The surface to be covered here mixed large aromatic and aliphatic side chains, which favor burial, with acidic and basic groups that lose water when covered and need partners in return. A binder therefore had to fill a greasy helical groove while matching charges of both signs around it. The target was a PH domain-containing protein from Neoptera, possibly one domain of a longer chain. Both the structures and the changes in binding described below were computed by a model that judges predicted interfaces; none was measured.

Target sequence: MFGLFNGVLNASPSGYIPEMEQIISQLERGTLVTKFSWRKKAERKTTLAIRRETRQIVWTRPGPTTKTTFDGAVNLGEVKEVRLGKNSKDFEKWPEDAKKIESSKCFVVFYGNEFNLRVLSVAALSEAECELWIRGLKYLVKDAITAPYPLQVQAWLRREFYSMETPRETNQRVHEQRN

Starting binder, 73 residues: MRRRKRLSYEEQERYIQEALEEVKRAKDKEAAARRAARKYARKMEKYYPRRYTRRIYRRALRLLLLYARLLSQ

The predicted pose of the binder on its target:
Amino acid sequence: MFGLFNGVLNASPSGYIPEMEQIISQLERGTLVTKFSWRKKAERKTTLAIRRETRQIVWTRPGPTTKTTFDGAVNLGEVKEVRLGKNSKDFEKWPEDAKKIESSKCFVVFYGNEFNLRVLSVAALSEAECELWIRGLKYLVKDAITAPYPLQVQAWLRREFYSMETPRETNQRVHEQRN
Amino acid sequence: MRRRKRLSYEEQERYIQEALEEVKRAKDKEAAARRAARKYARKMEKYYPRRYTRRIYRRALRLLLLYARLLSQ
Repeated sequence: MFGLFNGVLNASPSGYIPEMEQIISQLERGTLVTKFSWRKKAERKTTLAIRRETRQIVWTRPGPTTKTTFDGAVNLGEVKEVRLGKNSKDFEKWPEDAKKIESSKCFVVFYGNEFNLRVLSVAALSEAECELWIRGLKYLVKDAITAPYPLQVQAWLRREFYSMETPRETNQRVHEQRN
Repeated sequence: MRRRKRLSYEEQERYIQEALEEVKRAKDKEAAARRAARKYARKMEKYYPRRYTRRIYRRALRLLLLYARLLSQ
């Protein structure tokens, strides 16, 4: 039952989408996934989440909770495609682990530039969660790419501020983009 | 050994937004950038050692001066 005022159906103006807002809120809280990477076969209980203020996909590995930073990130504005299934080098490298998970629970994020395309390959815990990720990411990627320039600059500035906590001398930025 | 307070994502986002808004609102944006950088670094003192907060100050100042310049075009 959506809001009615004096017999007139009121939808929220400009850009408010109740269902999508709920999807994004859940993605911001994060979900458990299994992350496949070329270097490691499967990292179960990885938390995948959205940081909307920086326009990023982020993840953290399971382990001691002494860290306050993410283990890796993908800038939404660099995403080229979000694809359902297991069609990626990460899944192909580990076929025995990939076989155990239905393609309907898996998705791949292709990102980067024309000279250096990268992938983020994950399996959600359920088909329903996979669908939430694909729907939410397609919306958020379009939003990031079509945002007015001042908003893109603000997202970039926020990313730079958040990176100040990580020593730059350790090449940690490179590691956060891998795996 | 004394543990420093842990900076949460929500706290850091609030501090960043306050700094960006201070520059955006001001008519003298360069002066605002300098004030905002000092305020941000001072807030970080309860989370990080002085060596890191000096580094944070310098980088925050550079970023906020860049933002001030972009807004002035």

In the starting model, binder helices 1 and 3 lay against the target helical segment from Tyr149 to Glu165. Binder Leu63, on helix 3, sat at the center, touching target Trp156, Leu157, Glu160, Phe161 and Met164. Helix 1 reached target Arg51, Glu53, Arg158 and Tyr162. Each mutant was compared with the best design so far, the baseline, which was replaced only when a mutant ranked higher.

The first mutant, p.Arg55Met, ranked level with the baseline. Binder residue 55, on helix 3, had no steady target contact as arginine and none as methionine, which fits the flat result. Elsewhere, binder Leu7 came to rest on target Glu165. The baseline stayed as it was.

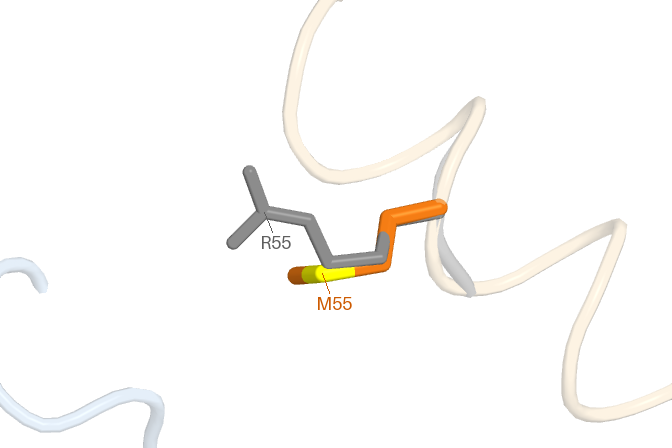
Close-up of p.Arg55Met, with the old side chain in gray and the new one in orange; no target residue, which would be blue, is close enough to be drawn. Throughout, dashed lines are the polar contacts of just the one model drawn; a bond that most other predictions lack is treated as absent in the text.

The mutant p.Gln12Leu, on helix 1, also ranked about equal to the baseline, which was kept. Binder Gln12 had lain against target Tyr162 and hydrogen-bonded to target Glu165; Leu12 packed against both. The greasier contact may have offset the missing hydrogen bond.

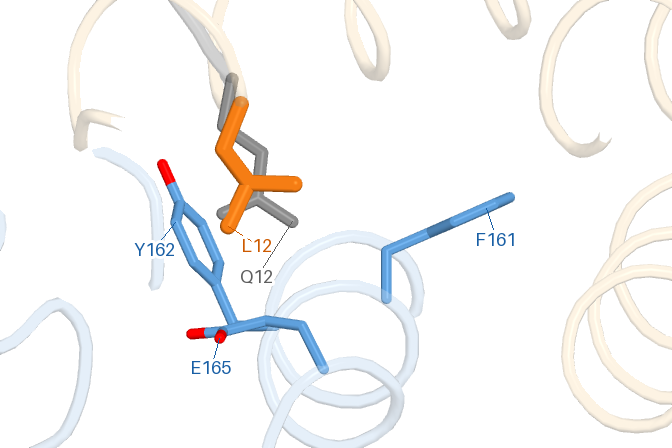
Close-up of p.Gln12Leu beside target Phe161, Tyr162 and Glu165.

With p.Gln17Glu, the calculation showed no clear preference, and the baseline did not change. Binder Gln17, on helix 1, had only grazed target Arg158, whereas Glu17 formed a salt bridge with it, and neighboring Ile16 also touched that arginine. The new charge pair may have been offset by the cost of taking both groups out of water.

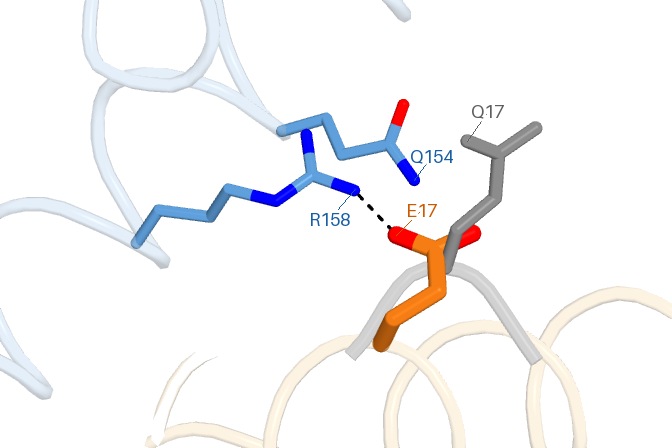
Close-up of p.Gln17Glu near target Gln154 and Arg158.

The mutant p.Tyr40Leu ranked lower, so the baseline stood. Binder Tyr40, on helix 2, had packed against target Phe161. Leucine is also hydrophobic but lacks the aromatic ring, whose loss probably weakened this contact. The model could not place the mutant reliably, so its new contacts are unknown.

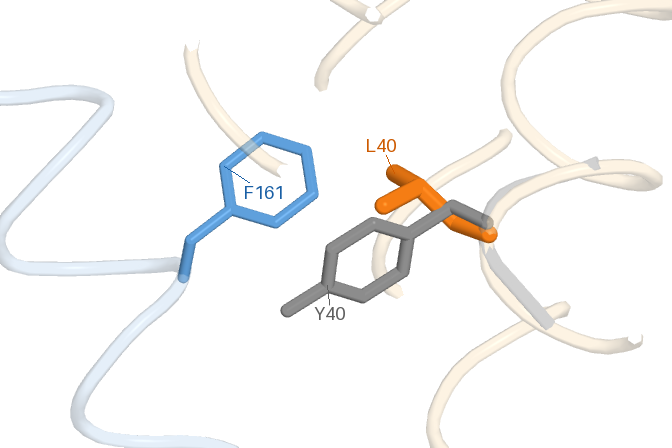
Close-up of p.Tyr40Leu, laid onto the earlier design's pose, beside target Phe161.

The mutant p.Ser8Thr ranked on a par with the baseline, which was retained. Binder residue 8, in the loop before helix 1, met no target residue steadily in either form. The modelled pose moved a little: binder Tyr67 gained packing on target Val153, while Tyr48 lost its packing on target Glu165. Nothing at residue 8 itself accounts for those shifts.

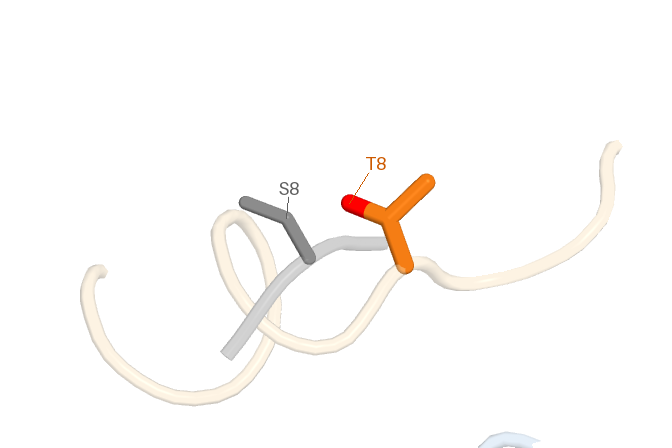
Close-up of p.Ser8Thr, with no target residue close enough to be drawn.

The calculation disfavored p.Leu20Trp, and the baseline was unchanged. Binder Leu20, toward the end of helix 1, had packed on target Arg158. Tryptophan is far bulkier and may not have fitted there, though without a dependable pose this remains a guess.

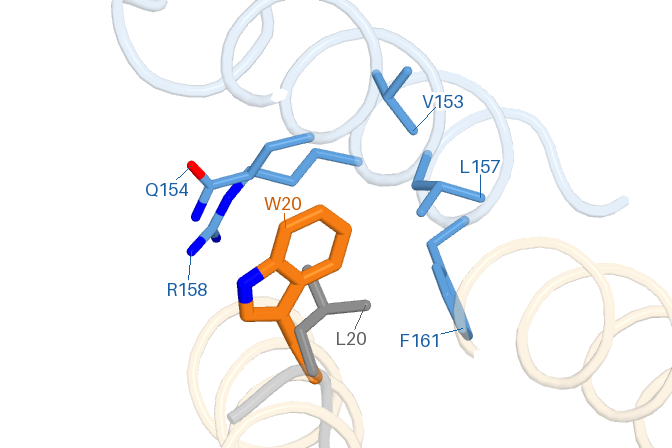
Close-up of p.Leu20Trp among target Val153, Gln154, Leu157, Arg158 and Phe161.

Likewise on a single position, p.Arg59Ile ranked lower and was not carried forward. Binder Arg59, on helix 3, had paired its charge with target Glu160 while packing on target Met164. Isoleucine could still offer a greasy surface but no positive charge, a likely reason for the drop. Its own pose was too uncertain to read.

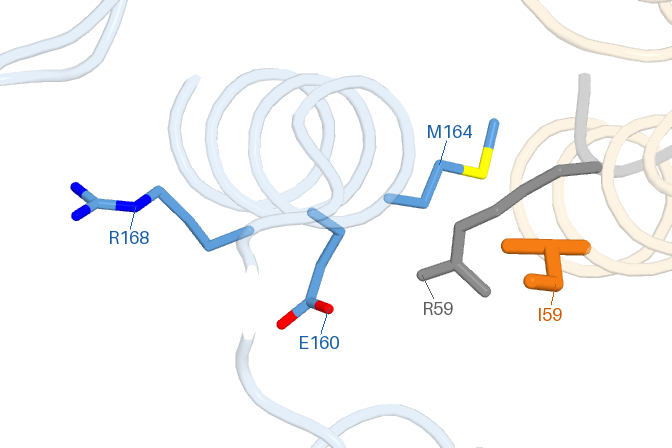
Close-up of p.Arg59Ile near target Glu160, Met164 and Arg168.

The triple mutant p.Ser8Thr + p.Tyr9Arg + p.Gln12Leu ranked higher and became the baseline. Binder Tyr9, on helix 1, had packed on target Arg51 and Tyr162 and hydrogen-bonded to target Glu53. Arg9 made a salt bridge with Glu53, although it also lay close to the like-charged Arg51. Leu12 packed on target Tyr162 and Glu165, Thr8 remained without contact, and binder Glu13 lost its salt bridge with target Arg158. Since the changes at 8 and 12 had each been neutral alone, the new charge pair at 9 may have helped, but it was not tested by itself.

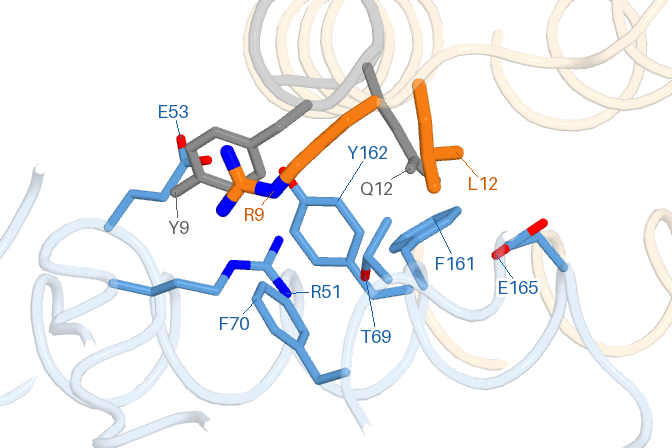
Close-up of p.Tyr9Arg and p.Gln12Leu with target Arg51, Glu53, Thr69, Phe70, Phe161, Tyr162 and Glu165.

The mutant p.Glu13Leu + p.Ile16Glu + p.Leu64Ile + p.Tyr67Trp ranked far lower, leaving the baseline in place. Binder Glu13 had hydrogen-bonded to target Tyr162; Ile16 had packed on target Arg158, Phe161 and Tyr162; Leu64 had touched Phe161, and Tyr67 had touched Leu157. Putting a charge at 16, against two aromatic residues, was probably costly, but the four effects cannot be separated, and no reliable pose was obtained.

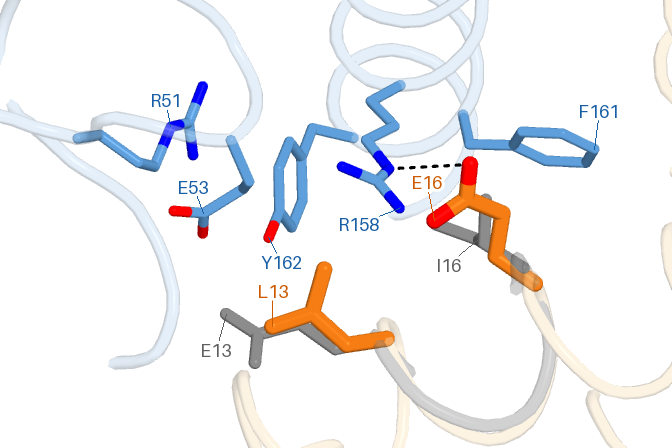
Close-up of p.Ile16Glu and p.Glu13Leu with target Arg51, Glu53, Arg158, Phe161 and Tyr162.

The mutant p.Arg9Ser + p.Leu12Tyr + p.Ile16Tyr was strongly disfavored by the calculation, and the baseline held. All three residues lie on helix 1. Serine at 9 removed the charge that had paired with target Glu53, while tyrosines replaced two smaller side chains packed around target Tyr162. Either the lost charge or the added bulk could have contributed; the model offered no trustworthy arrangement to decide between them.

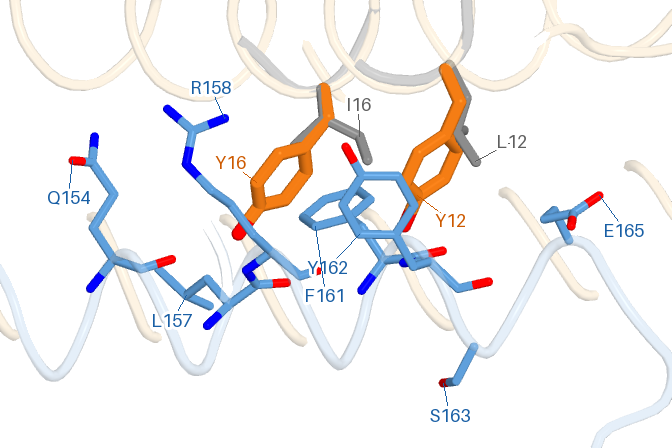
Close-up of p.Ile16Tyr and p.Leu12Tyr, laid onto the earlier design's pose, with target Gln154, Leu157, Arg158, Phe161, Tyr162, Ser163 and Glu165.

The mutant p.Gln17Glu + p.Lys39Glu + p.Tyr52Arg + p.Tyr67Asn ranked higher and became the baseline. Glu17 again formed a salt bridge with target Arg158. Binder Arg52, at the start of helix 3, gained a hydrogen bond to the backbone of target Glu165 and packing on Pro167, where Tyr52 had made no steady contact. Asn67 kept the packing on target Leu157 and added a hydrogen bond to Gln154, while residue 39 touched nothing in either form. The added polar contacts may have helped together, but their shares are unknown.

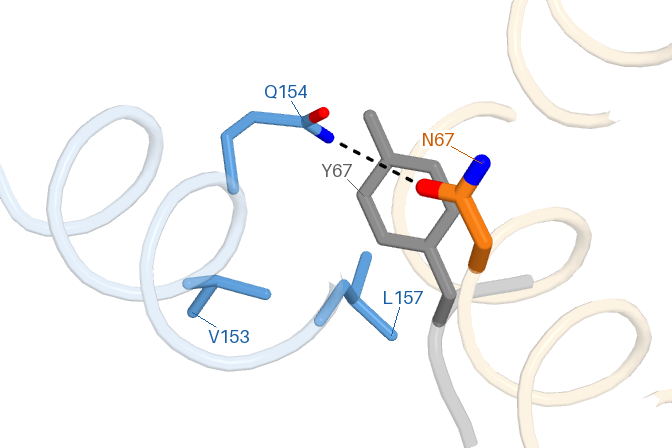
Close-up of p.Tyr67Asn beside target Val153, Gln154 and Leu157.

The mutant p.Arg9Lys + p.Glu17Arg + p.Ile56Phe ranked far lower, and the baseline was kept. By then binder Arg9 hydrogen-bonded to the backbone of target Thr68 and packed on Phe70; Glu17 paired with Arg158, and Ile56, on helix 3, packed on Met164. Arginine at 17 would have set like charges against each other at Arg158, a probable penalty, though the other two changes may have added to it. No confident placement emerged.

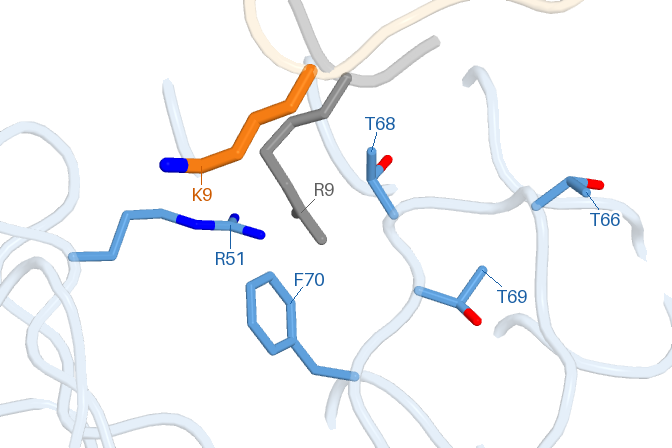
Close-up of p.Arg9Lys with target Arg51, Thr66, Thr68, Thr69 and Phe70.

A single change, p.Leu63Phe, ranked far lower and was set aside. Binder Leu63 had touched target Trp156, Leu157, Glu160, Phe161 and Met164 at once. In so enclosed a place the larger phenylalanine probably lacked room, although its modelled position was not reliable.

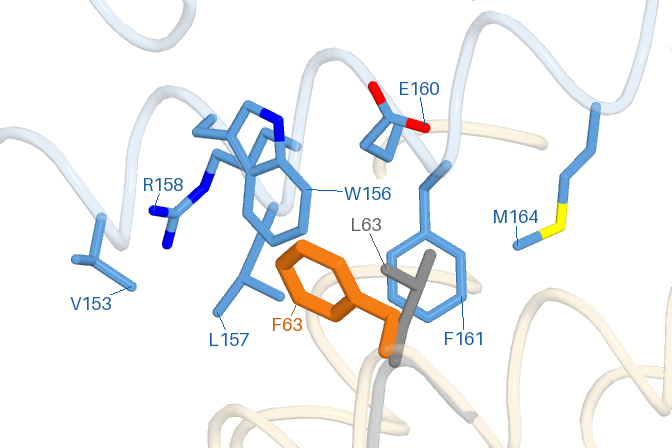
Close-up of p.Leu63Phe, laid onto the earlier design's pose, with target Val153, Trp156, Leu157, Arg158, Glu160, Phe161 and Met164.

The mutant p.Glu17Asp ranked higher and became the baseline. The shorter Asp17 kept the salt bridge with target Arg158 but also came near the like-charged Glu53. These contacts do not explain the improvement.

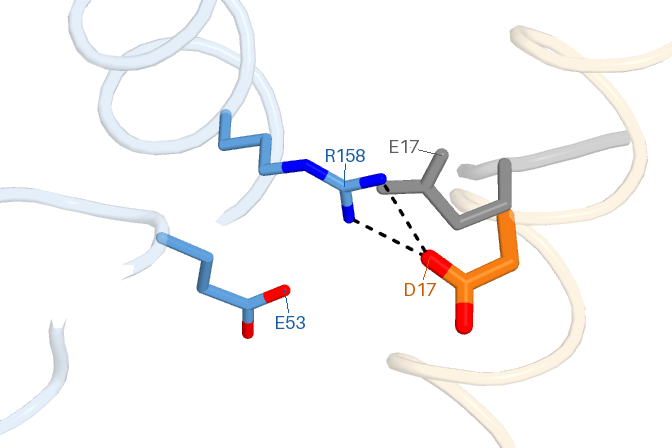
Close-up of p.Glu17Asp near target Glu53 and Arg158.

The calculation favored p.Leu66Phe, which became the baseline. Binder residue 66, on helix 3, packed on target Trp156 both before and after. Phenylalanine offered a larger, aromatic surface to the tryptophan, which may account for the gain.

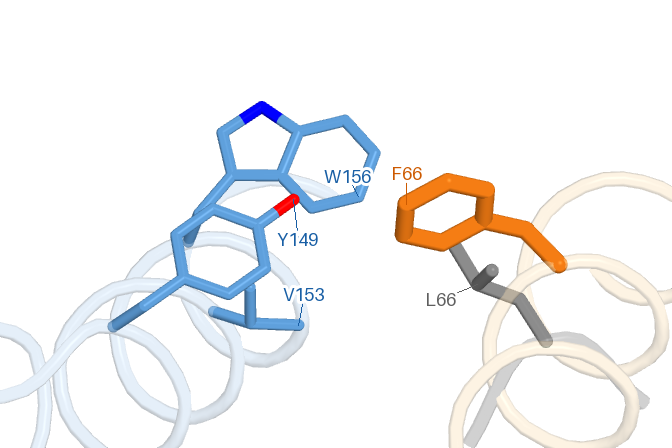
Close-up of p.Leu66Phe with target Tyr149, Val153 and Trp156.

The mutant p.Glu13Lys + p.Leu20Asp + p.Arg52Asn + p.Arg59Ile ranked far lower, and the baseline remained. Binder Glu13 had paired with target Arg51, Leu20 had packed on Arg158, Arg52 had hydrogen-bonded to the backbone of Glu165, and Arg59 had hydrogen-bonded to Ser163 while packing on Met164. Because p.Arg59Ile had already ranked lower alone, it probably contributed, but the rest cannot be apportioned, and the new pose was unclear.

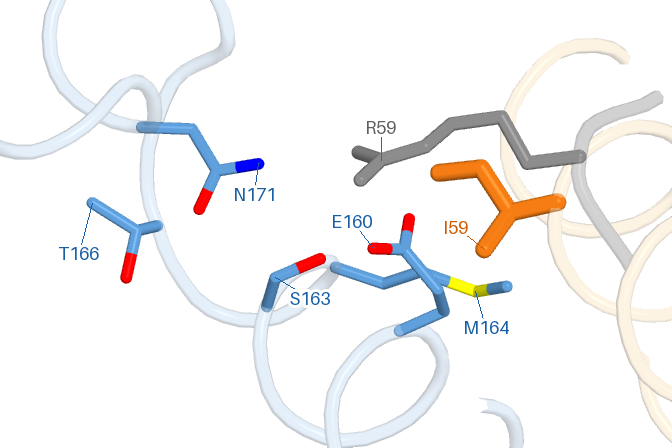
Close-up of p.Arg59Ile, laid onto the earlier design's pose, with target Glu160, Ser163, Met164, Thr166 and Asn171.

The mutant p.Asp17Glu ranked higher and became the baseline. Glu17 retained the salt bridge with target Arg158 and also packed on it, as its extra length might allow. Yet the reverse exchange had been favored when residue 66 was still leucine, so the order of the two acids may depend on context or on uncertainty in the model.

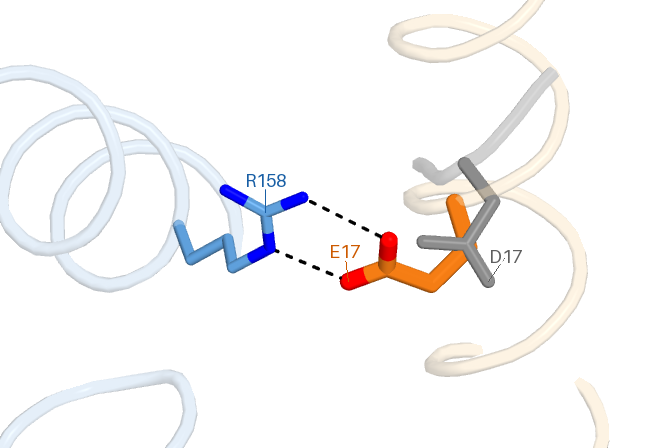
Close-up of p.Asp17Glu beside target Arg158.

This last baseline was the best design overall, ranking far above the start, with a confidently predicted interface. It carried Thr8, Arg9, Leu12, Glu17, Glu39, Arg52, Phe66 and Asn67.

Final binder: MRRRKRLTREELERYIEEALEEVKRAKDKEAAARRAAREYARKMEKYYPRRRTRRIYRRALRLLLFNARLLSQ

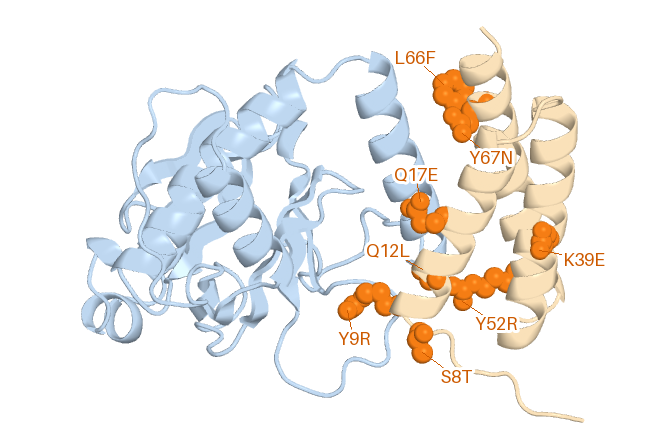
The whole final complex, with the target in pale blue, the binder in pale orange, and the side chains that differ from the start as orange spheres.

Taken together, the predictions favored a binder with a closely fitted greasy center and matched charges at its rim. Binder position 63 carried the center and called for leucine, not phenylalanine. Position 66, facing target Trp156, favored phenylalanine, so added bulk was welcome only in places. Tyrosine at 40 suited target Phe161 better than leucine, and leucine at 20 suited target Arg158 better than tryptophan. Arginine at 59 was preferred to isoleucine, and an acid at 17 suited Arg158, though glutamate was no better than glutamine when first tried alone.

Other lessons are less certain because the edits came in groups. Arginine at 9 and asparagine at 67 appeared in combinations that ranked higher, while isoleucine at 16 was replaced only in combinations that ranked far lower. The predictions advise against placing charge or extra bulk at 16, or a positive charge at 17 facing Arg158. Positions 8 and 55, which had no steady target contact, offered little leverage when changed alone.